Substitutions in a minibinder against a Desulforamulus protein

The target was a carboxymuconolactone decarboxylase-like domain-containing protein from Desulforamulus. Its binding site was a largely helical surface, with aliphatic side chains interspersed among polar and charged ones.

The target sequence, possibly one domain of the protein, was: MDLLKVLERLREEKPEVAAAIGNLRQAVLANATLDVKTANLVAIGIAAAIRNQDALTGHIKLAKEAGAAKDEVIGAVLLAIPPGLNSRRVI

The starting design was a helical minibinder of 92 residues: GVDDIDVEKMSDEEIVEYVKNASDEDAKKILKKYAKNILKLIKEEYKKKGKKSLKTLEKAFKEFFKAINKVSDKDVLLIFLSEVIVTKLQLQ

In silico complex, binder last:
């Protein structure tokens, strides 16, 4: 799944739906019960598991901005990759 | 069938795998069941804490929930599911 292409299509075809998603995201961040670093590390794991590369990139950036260490980011990504899989590229 | 599934007893991973593998129709039904439970949690947390940001979250989540009805594509449903999961984790 290509998140940017899906979101771009959504903004063009159903802008009210795209707005609802964006507004929810803003409200979630404003009400974070988890600190921002932890929330973005969880989102990294989710994005990696569903193979959404654009969401993964965005959440890595936000996690680092909130103070996540490189090892924490790597750990979150690795939780989505089962041990022993033969991967030609990690994508 | 999908109407018999109790989303409250499923892990987030189980819900993600179900949505990925189900038909678009069944994936949407499960997403709506799961999202409805999260809305209930938001309302209860607001009753408990009275926090202004929780009321803003409730209002935003209601509009998001209504928007699920306007989409059917699996890729979009997975985007919705990811936002529901993040919202849930923010309440814990």
């Amino acid at each position: 799944m290509d998140l940017l292409k899906v979101l771009e299509r959504l903004r063009e075809e159903k802008p009210e739906v795209a707005a609802a998603i964006g507004n929810l995201r803003q409200a979630v961040l404003a009400n974070a019960t988890l600190d921002v670093k932890t929330a973005n590390l969880v989102a990294i794991g989710i994005a990696a598991a569903i193979r959404n590369q654009d969401a993964l990139t965005g959440h890595i950036k936000l996690a680092k901005e909130a103070g996540a260490a490189k090892d924490e980011v790597i750990g979150a990504v690795l939780l989505a990759i089962p041990p022993g899989l033969n991967s030609r590229r990690v994508i | 069938g999908v109407d018999d599934i109790d989303v409250e007893k499923m892990s987030d991973e189980e819900i993600v795998e179900y949505v990925k593998n189900a038909s678009d129709e069944d994936a949407k039904k499960i997403l709506k069941k799961y999202a409805k439970n999260i809305l209930k949690l938001i309302k209860e947390e607001y009753k408990k804490k009275g926090k202004k940001s929780l009321k803003t979250l409730e209002k935003a989540f209601k509009e998001f929930f209504k928007a699920i009805n306007k989409v059917s594509d699996k890729d979009v449903l997975l985007i919705f599911l990811s936002e529901v999961i993040v919202t849930k984790l923010q309440l814990q």

All structures and effects described here were predicted by computation and judged at the interface, rather than measured. Each mutant was made from the current lead and compared with it, and substitutions were carried forward only when it ranked higher. Residues belong to the binder unless assigned to the target.

The first mutant combined Glu13 to Lys in helix 1 with Ile79 to Val and Ser82 to Asp in helix 4. Only Ile79 had made steady contacts, with target Leu3, Val6 and Leu7. The predicted effect was positive, and this became the current lead. Val79 kept target Leu3 and Val6, while Gln90 gained a hydrogen bond to target Asn31. Neither new charged residue made steady contact, and no single substitution could be credited.

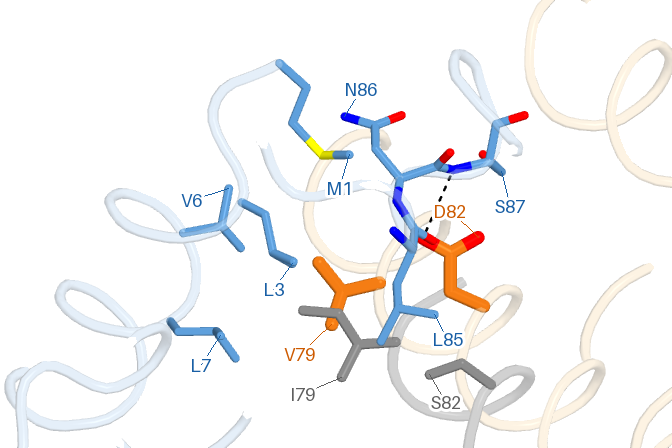
Ile79 to Val and Ser82 to Asp near target Leu3, Val6 and Leu7, with old side chains gray, new ones orange and target residues blue. Only one of the repeated predictions is pictured each time, with dashes for its possible hydrogen bonds; a bond that most other predictions lack is treated as absent in the text.

Leu54 to Val altered a helix 3 residue resting on target Asn31, and Glu83 to Leu a helix 4 residue that touched target Ile21 and formed a salt bridge with target Arg25. Together they ranked far lower. No reliable binding arrangement emerged, though leucine may have been a poor neighbour for the charged arginine.

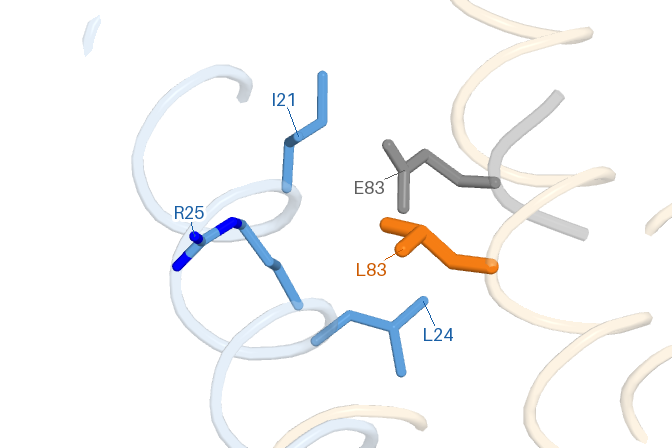
Glu83 to Leu beside target Ile21, Leu24 and Arg25.

Ala67 to Ser in helix 3 was paired with Val76 to Leu in helix 4. The alanine had lain against target Val17, and the valine against target Val6 and Leu10. The mutant ranked lower. Both replacements kept those partners, but Val71, Leu78 and Val79 lost contacts, suggesting that added polarity or bulk disturbed a closely fitted hydrophobic patch.

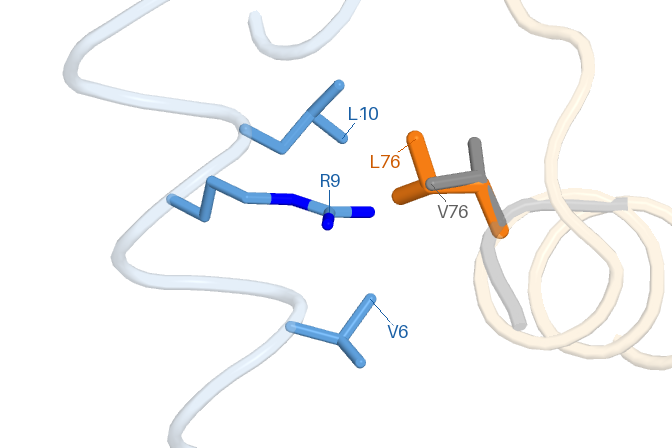
Val76 to Leu with target Val6, Arg9 and Leu10.

Glu63 to Asp, in helix 3 and just within reach of target Ala20, came with Glu83 to Tyr at the salt bridge to target Arg25. The predicted effect was negative. Tyr83 lay across target Leu24, Arg25 and Val28, the binder shifted, and Phe64 left target Ile21. The ring was probably too bulky for the original arrangement.

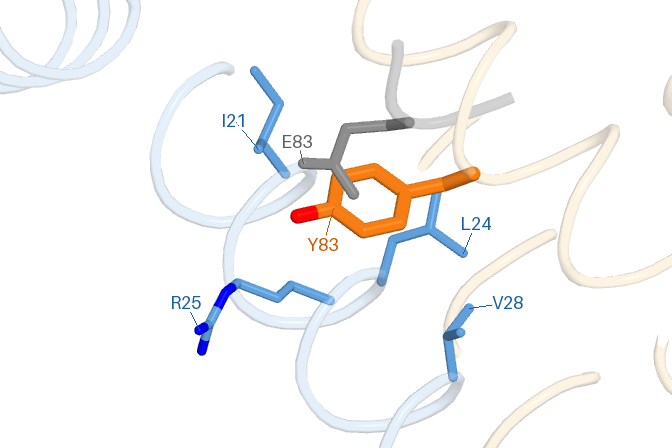
Glu83 to Tyr among target Ile21, Leu24, Arg25 and Val28.

Further along helix 4, Val86 to Gly removed a side chain that grazed target Val28, while Gln90 to Asn shortened one that contacted target Val28, Asn31 and Ala32. The ranking was essentially unchanged. Asn90 still hydrogen-bonded to target Asn31 and added a bond to the backbone of target Val28, so the shorter amide appeared to serve similarly.

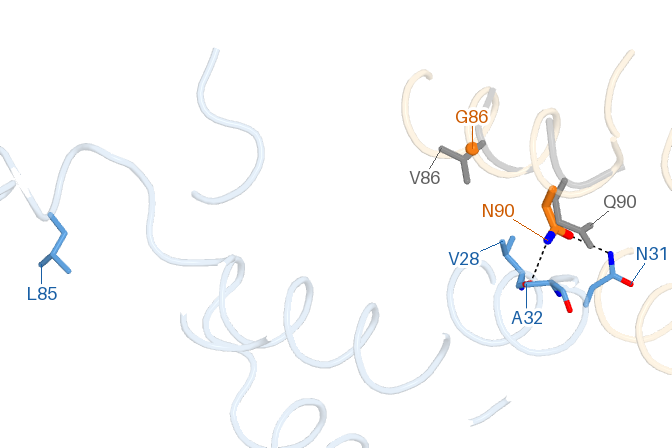
Gln90 to Asn and Val86 to Gly near target Val28, Asn31 and Ala32.

Ser53 to Thr, made alone, changed a helix 3 residue hydrogen-bonded to target Asn31. This mutant ranked lower. Threonine kept a hydroxyl but made no steady contact, and Gln90 lost its bond to the backbone of target Asn31. Branching close to the main chain may have fitted poorly here.

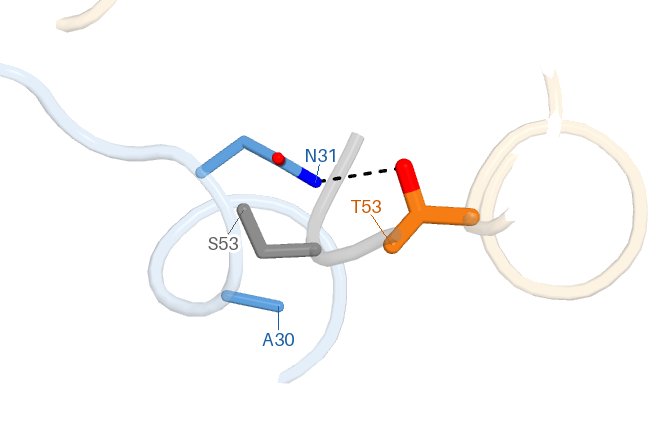
Ser53 to Thr beside target Ala30 and Asn31, with the old binder superposed on the new pose.

Ser53 to Glu replaced the same hydroxyl, while Phe61 to Gln removed a helix 3 ring from target Leu24. The predicted effect was about neutral. Both new residues only brushed the target, but the binder moved, bringing Leu39 onto target Leu24 and Tyr46 into a hydrogen bond with the backbone of target Val28. These gains may have offset the losses.

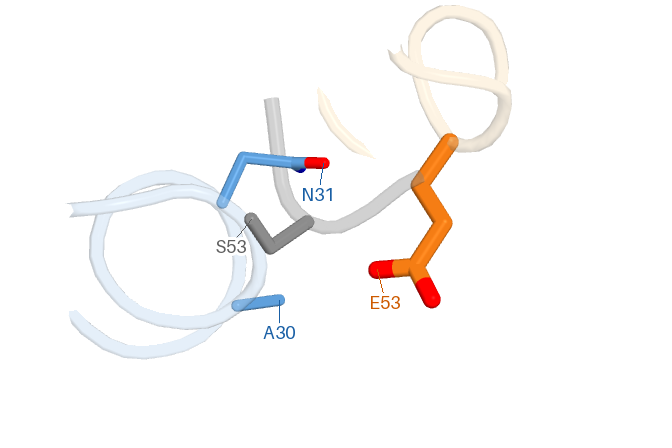
Ser53 to Glu near target Ala30 and Asn31, with the old binder superposed.

Glu63 to Asp, near target Ala20, was next joined by Asp73 to Asn, at a loop residue salt-bridged to target Arg9. The mutant ranked about level with the current lead. The bridge disappeared, perhaps balanced by new hydrogen bonds from Lys20 to the backbone of target Arg51 and from Asp82 to target His59.

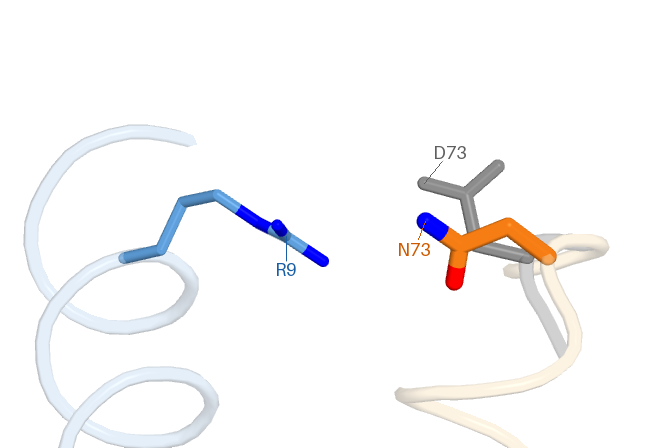
Asp73 to Asn opposite target Arg9, with the old binder superposed.

Phe61 to Ile and Phe64 to Trp changed two helix 3 rings covering target Leu24, the second also meeting target Ile21. The predicted effect was strongly negative. Both replacements reached target Leu24, but Trp64 missed target Ile21, and Val71 and Val76 lost contacts. The larger indole may have fitted badly, although its effect was not isolated.

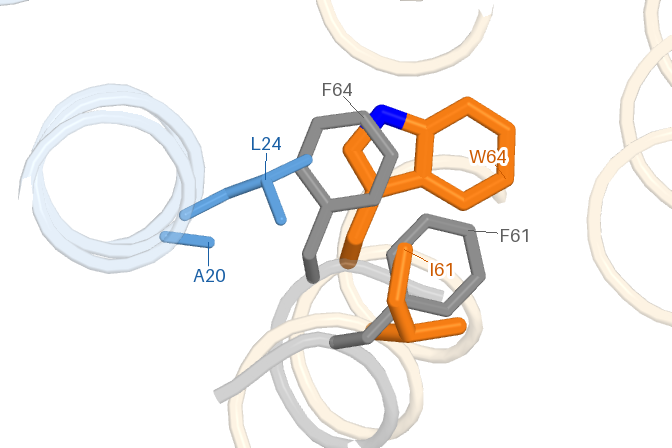
Phe64 to Trp and Phe61 to Ile near target Ala20 and Leu24, with the old binder superposed.

Glu83 to Gln neutralised the partner of target Arg25, and Val86 to Met lengthened the side chain that grazed target Val28. The pair ranked higher and became the current lead. Gln83 lay against target Leu24 and Arg25, while Met86 reached target Ala43 and Ile46. The salt bridge was thus dispensable in this combination. Plausibly, glutamine preserved a suitable size and polarity while flexible methionine buried more hydrophobic surface.

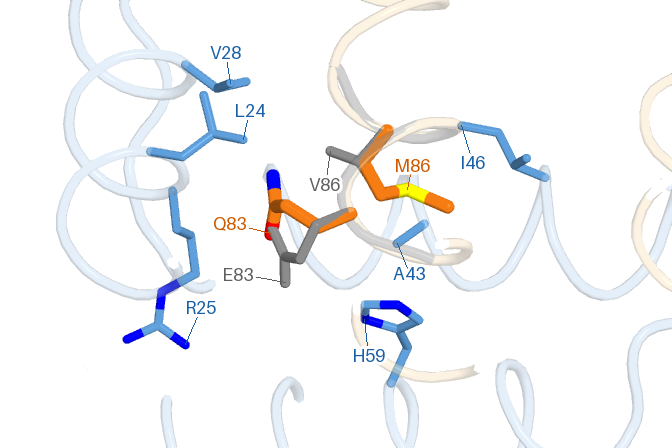
Glu83 to Gln and Val86 to Met with target Leu24, Arg25, Ala43 and Ile46, the old binder superposed.

Lys70 to His in helix 3 accompanied Ile85 to Tyr in helix 4. Lys70 had rested on target Val17 and bonded through its backbone to target Lys14, while Ile85 had skimmed target Ile46 and Ile50. The mutant ranked lower. His70 kept only the backbone bond, and Tyr85 met target Ile46 as Met86 and Leu89 lost it. Either loss of packing could have been responsible.

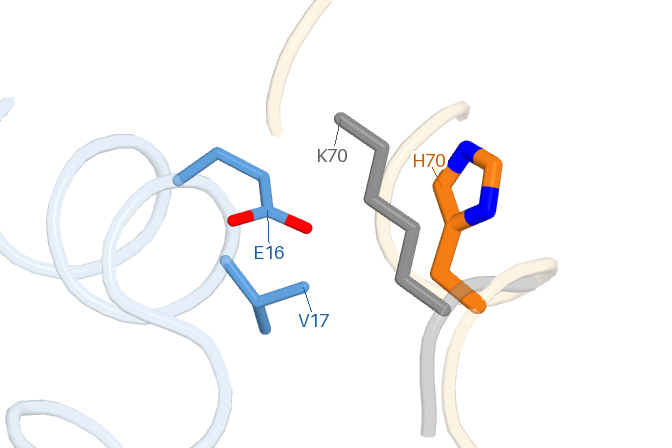
Lys70 to His beside target Glu16 and Val17.

Lys20 to Val changed a helix 1 residue in glancing contact with target Asn52, Gln53 and Asp54. Its predicted effect was negative. Valine made no steady contact, and a long, positive side chain may have better suited this polar edge and its aspartate.

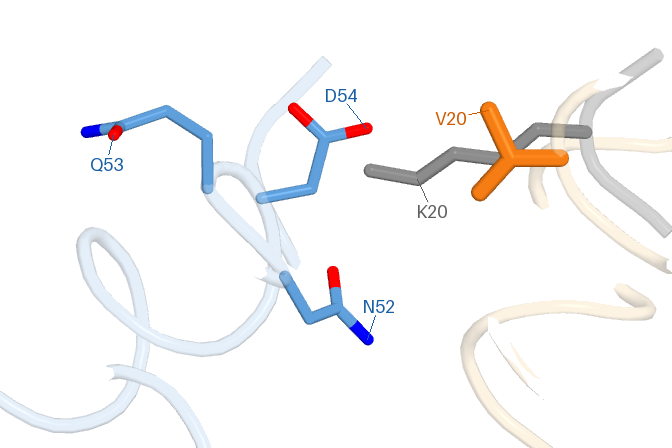
Lys20 to Val near target Asn52, Gln53 and Asp54.

Leu91 to Phe enlarged a helix 4 residue that had no steady partner. It ranked higher and was kept in the current lead. The ring settled on target Val28 and Asn31, probably covering surface that leucine had not reached, and Asp75, Val79 and Gln83 also gained contacts.

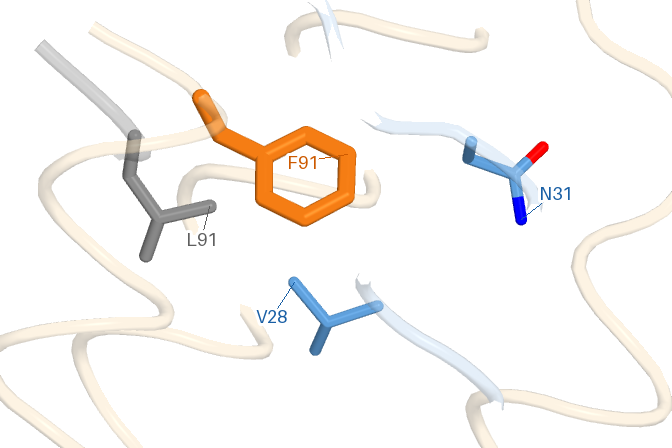
Leu91 to Phe with target Val28 and Asn31.

Phe61 to Gln and Val76 to Leu, at contacts with target Leu24 and Leu10 respectively, were combined with Gln90 to Trp. By then Gln90 was hydrogen-bonded to the backbone of target Thr33 and Leu34. The mutant ranked far lower, and its complex could not be placed with confidence. Tryptophan may have crowded this loop and lost the amide's bonds, but the other substitutions could also have contributed.

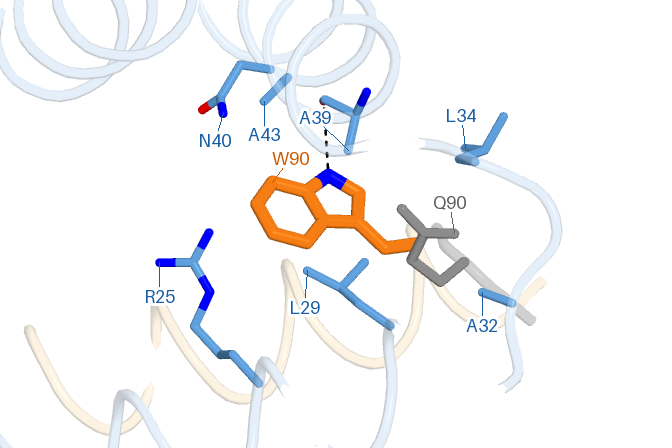
Gln90 to Trp among target Leu29, Ala32, Leu34 and Ala39.

Leu57 to Gly removed a helix 3 side chain lying against target Ala27. A large negative effect was predicted. Glycine scarcely reached the target, and Gln83 and Met86 lost contacts. Lost hydrophobic bulk and the poor helix propensity of glycine were both likely causes.

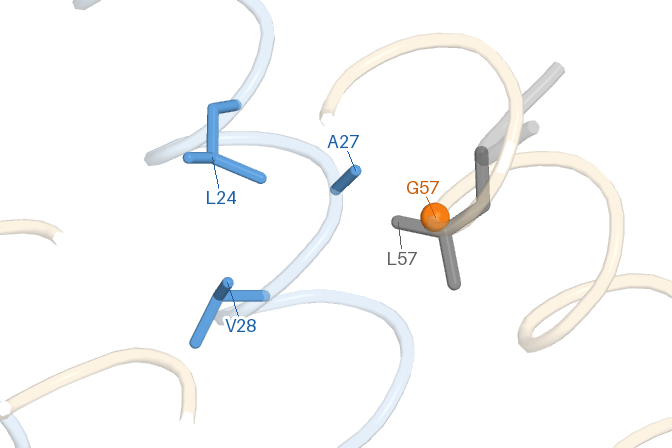
Leu57 to Gly opposite target Leu24, Ala27 and Val28.

Ser53 to Ala, at a position now without steady contact, was paired with Lys70 to Leu, over target Val17. The predicted effect was positive, and both entered the current lead. Ala53 lightly touched target Asn31, while Leu70 kept the lysine's packing and backbone bond. The contacts did not explain the gain, though both residues favour helices and leucine may better suit a valine neighbour.

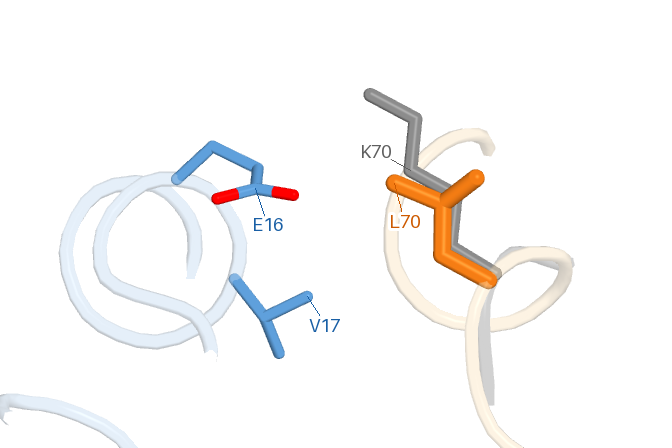
Lys70 to Leu beside target Glu16 and Val17.

Asp73 to Asn was then made alone, at the salt bridge to target Arg9. The ranking hardly moved. Asn73 had no steady partner, suggesting that this loop bridge contributed little.

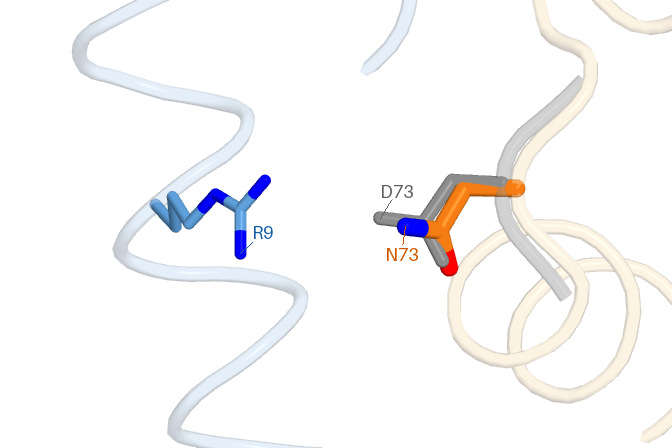
Asp73 to Asn with target Arg9.

The best design carried Lys13, Ala53, Leu70, Val79, Asp82, Gln83, Met86 and Phe91, and ranked far higher than the start. Its sequence was: GVDDIDVEKMSDKEIVEYVKNASDEDAKKILKKYAKNILKLIKEEYKKKGKKALKTLEKAFKEFFKAINLVSDKDVLLVFLDQVIMTKLQFQ

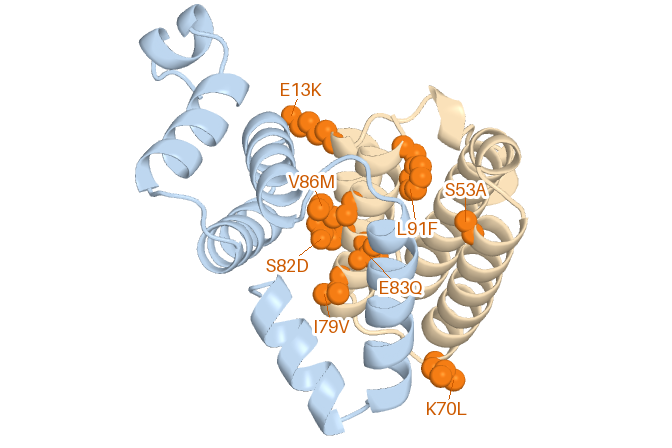
The final complex, with the target pale blue, the binder pale orange and side chains differing from the start as orange spheres.

Overall, the predictions favoured a hydrophobic face on helices 3 and 4. Phe61, Phe64 and Phe80 covered target Ile21 and Leu24 between them, Ala67 and Leu70 met target Val17, and compact valines at 76 and 79 met target Leu3, Val6 and Leu10. They also favoured glutamine at 83 beside target Arg25, together with a methionine at 86 reaching target Ala43, and an amide at 90 to bond with the target backbone. Lys20, Leu57 and Phe91 were each preferred to the one alternative tried, although none made steady contact in the final model.

The predictions disfavoured glycine at 57, threonine at 53 and valine at 20. With less certainty, because these came with other substitutions, they also disfavoured tryptophan at 64 or 90, leucine at 76, and leucine or tyrosine at 83. Close packing appeared to matter more than the salt bridges to target Arg9 and Arg25.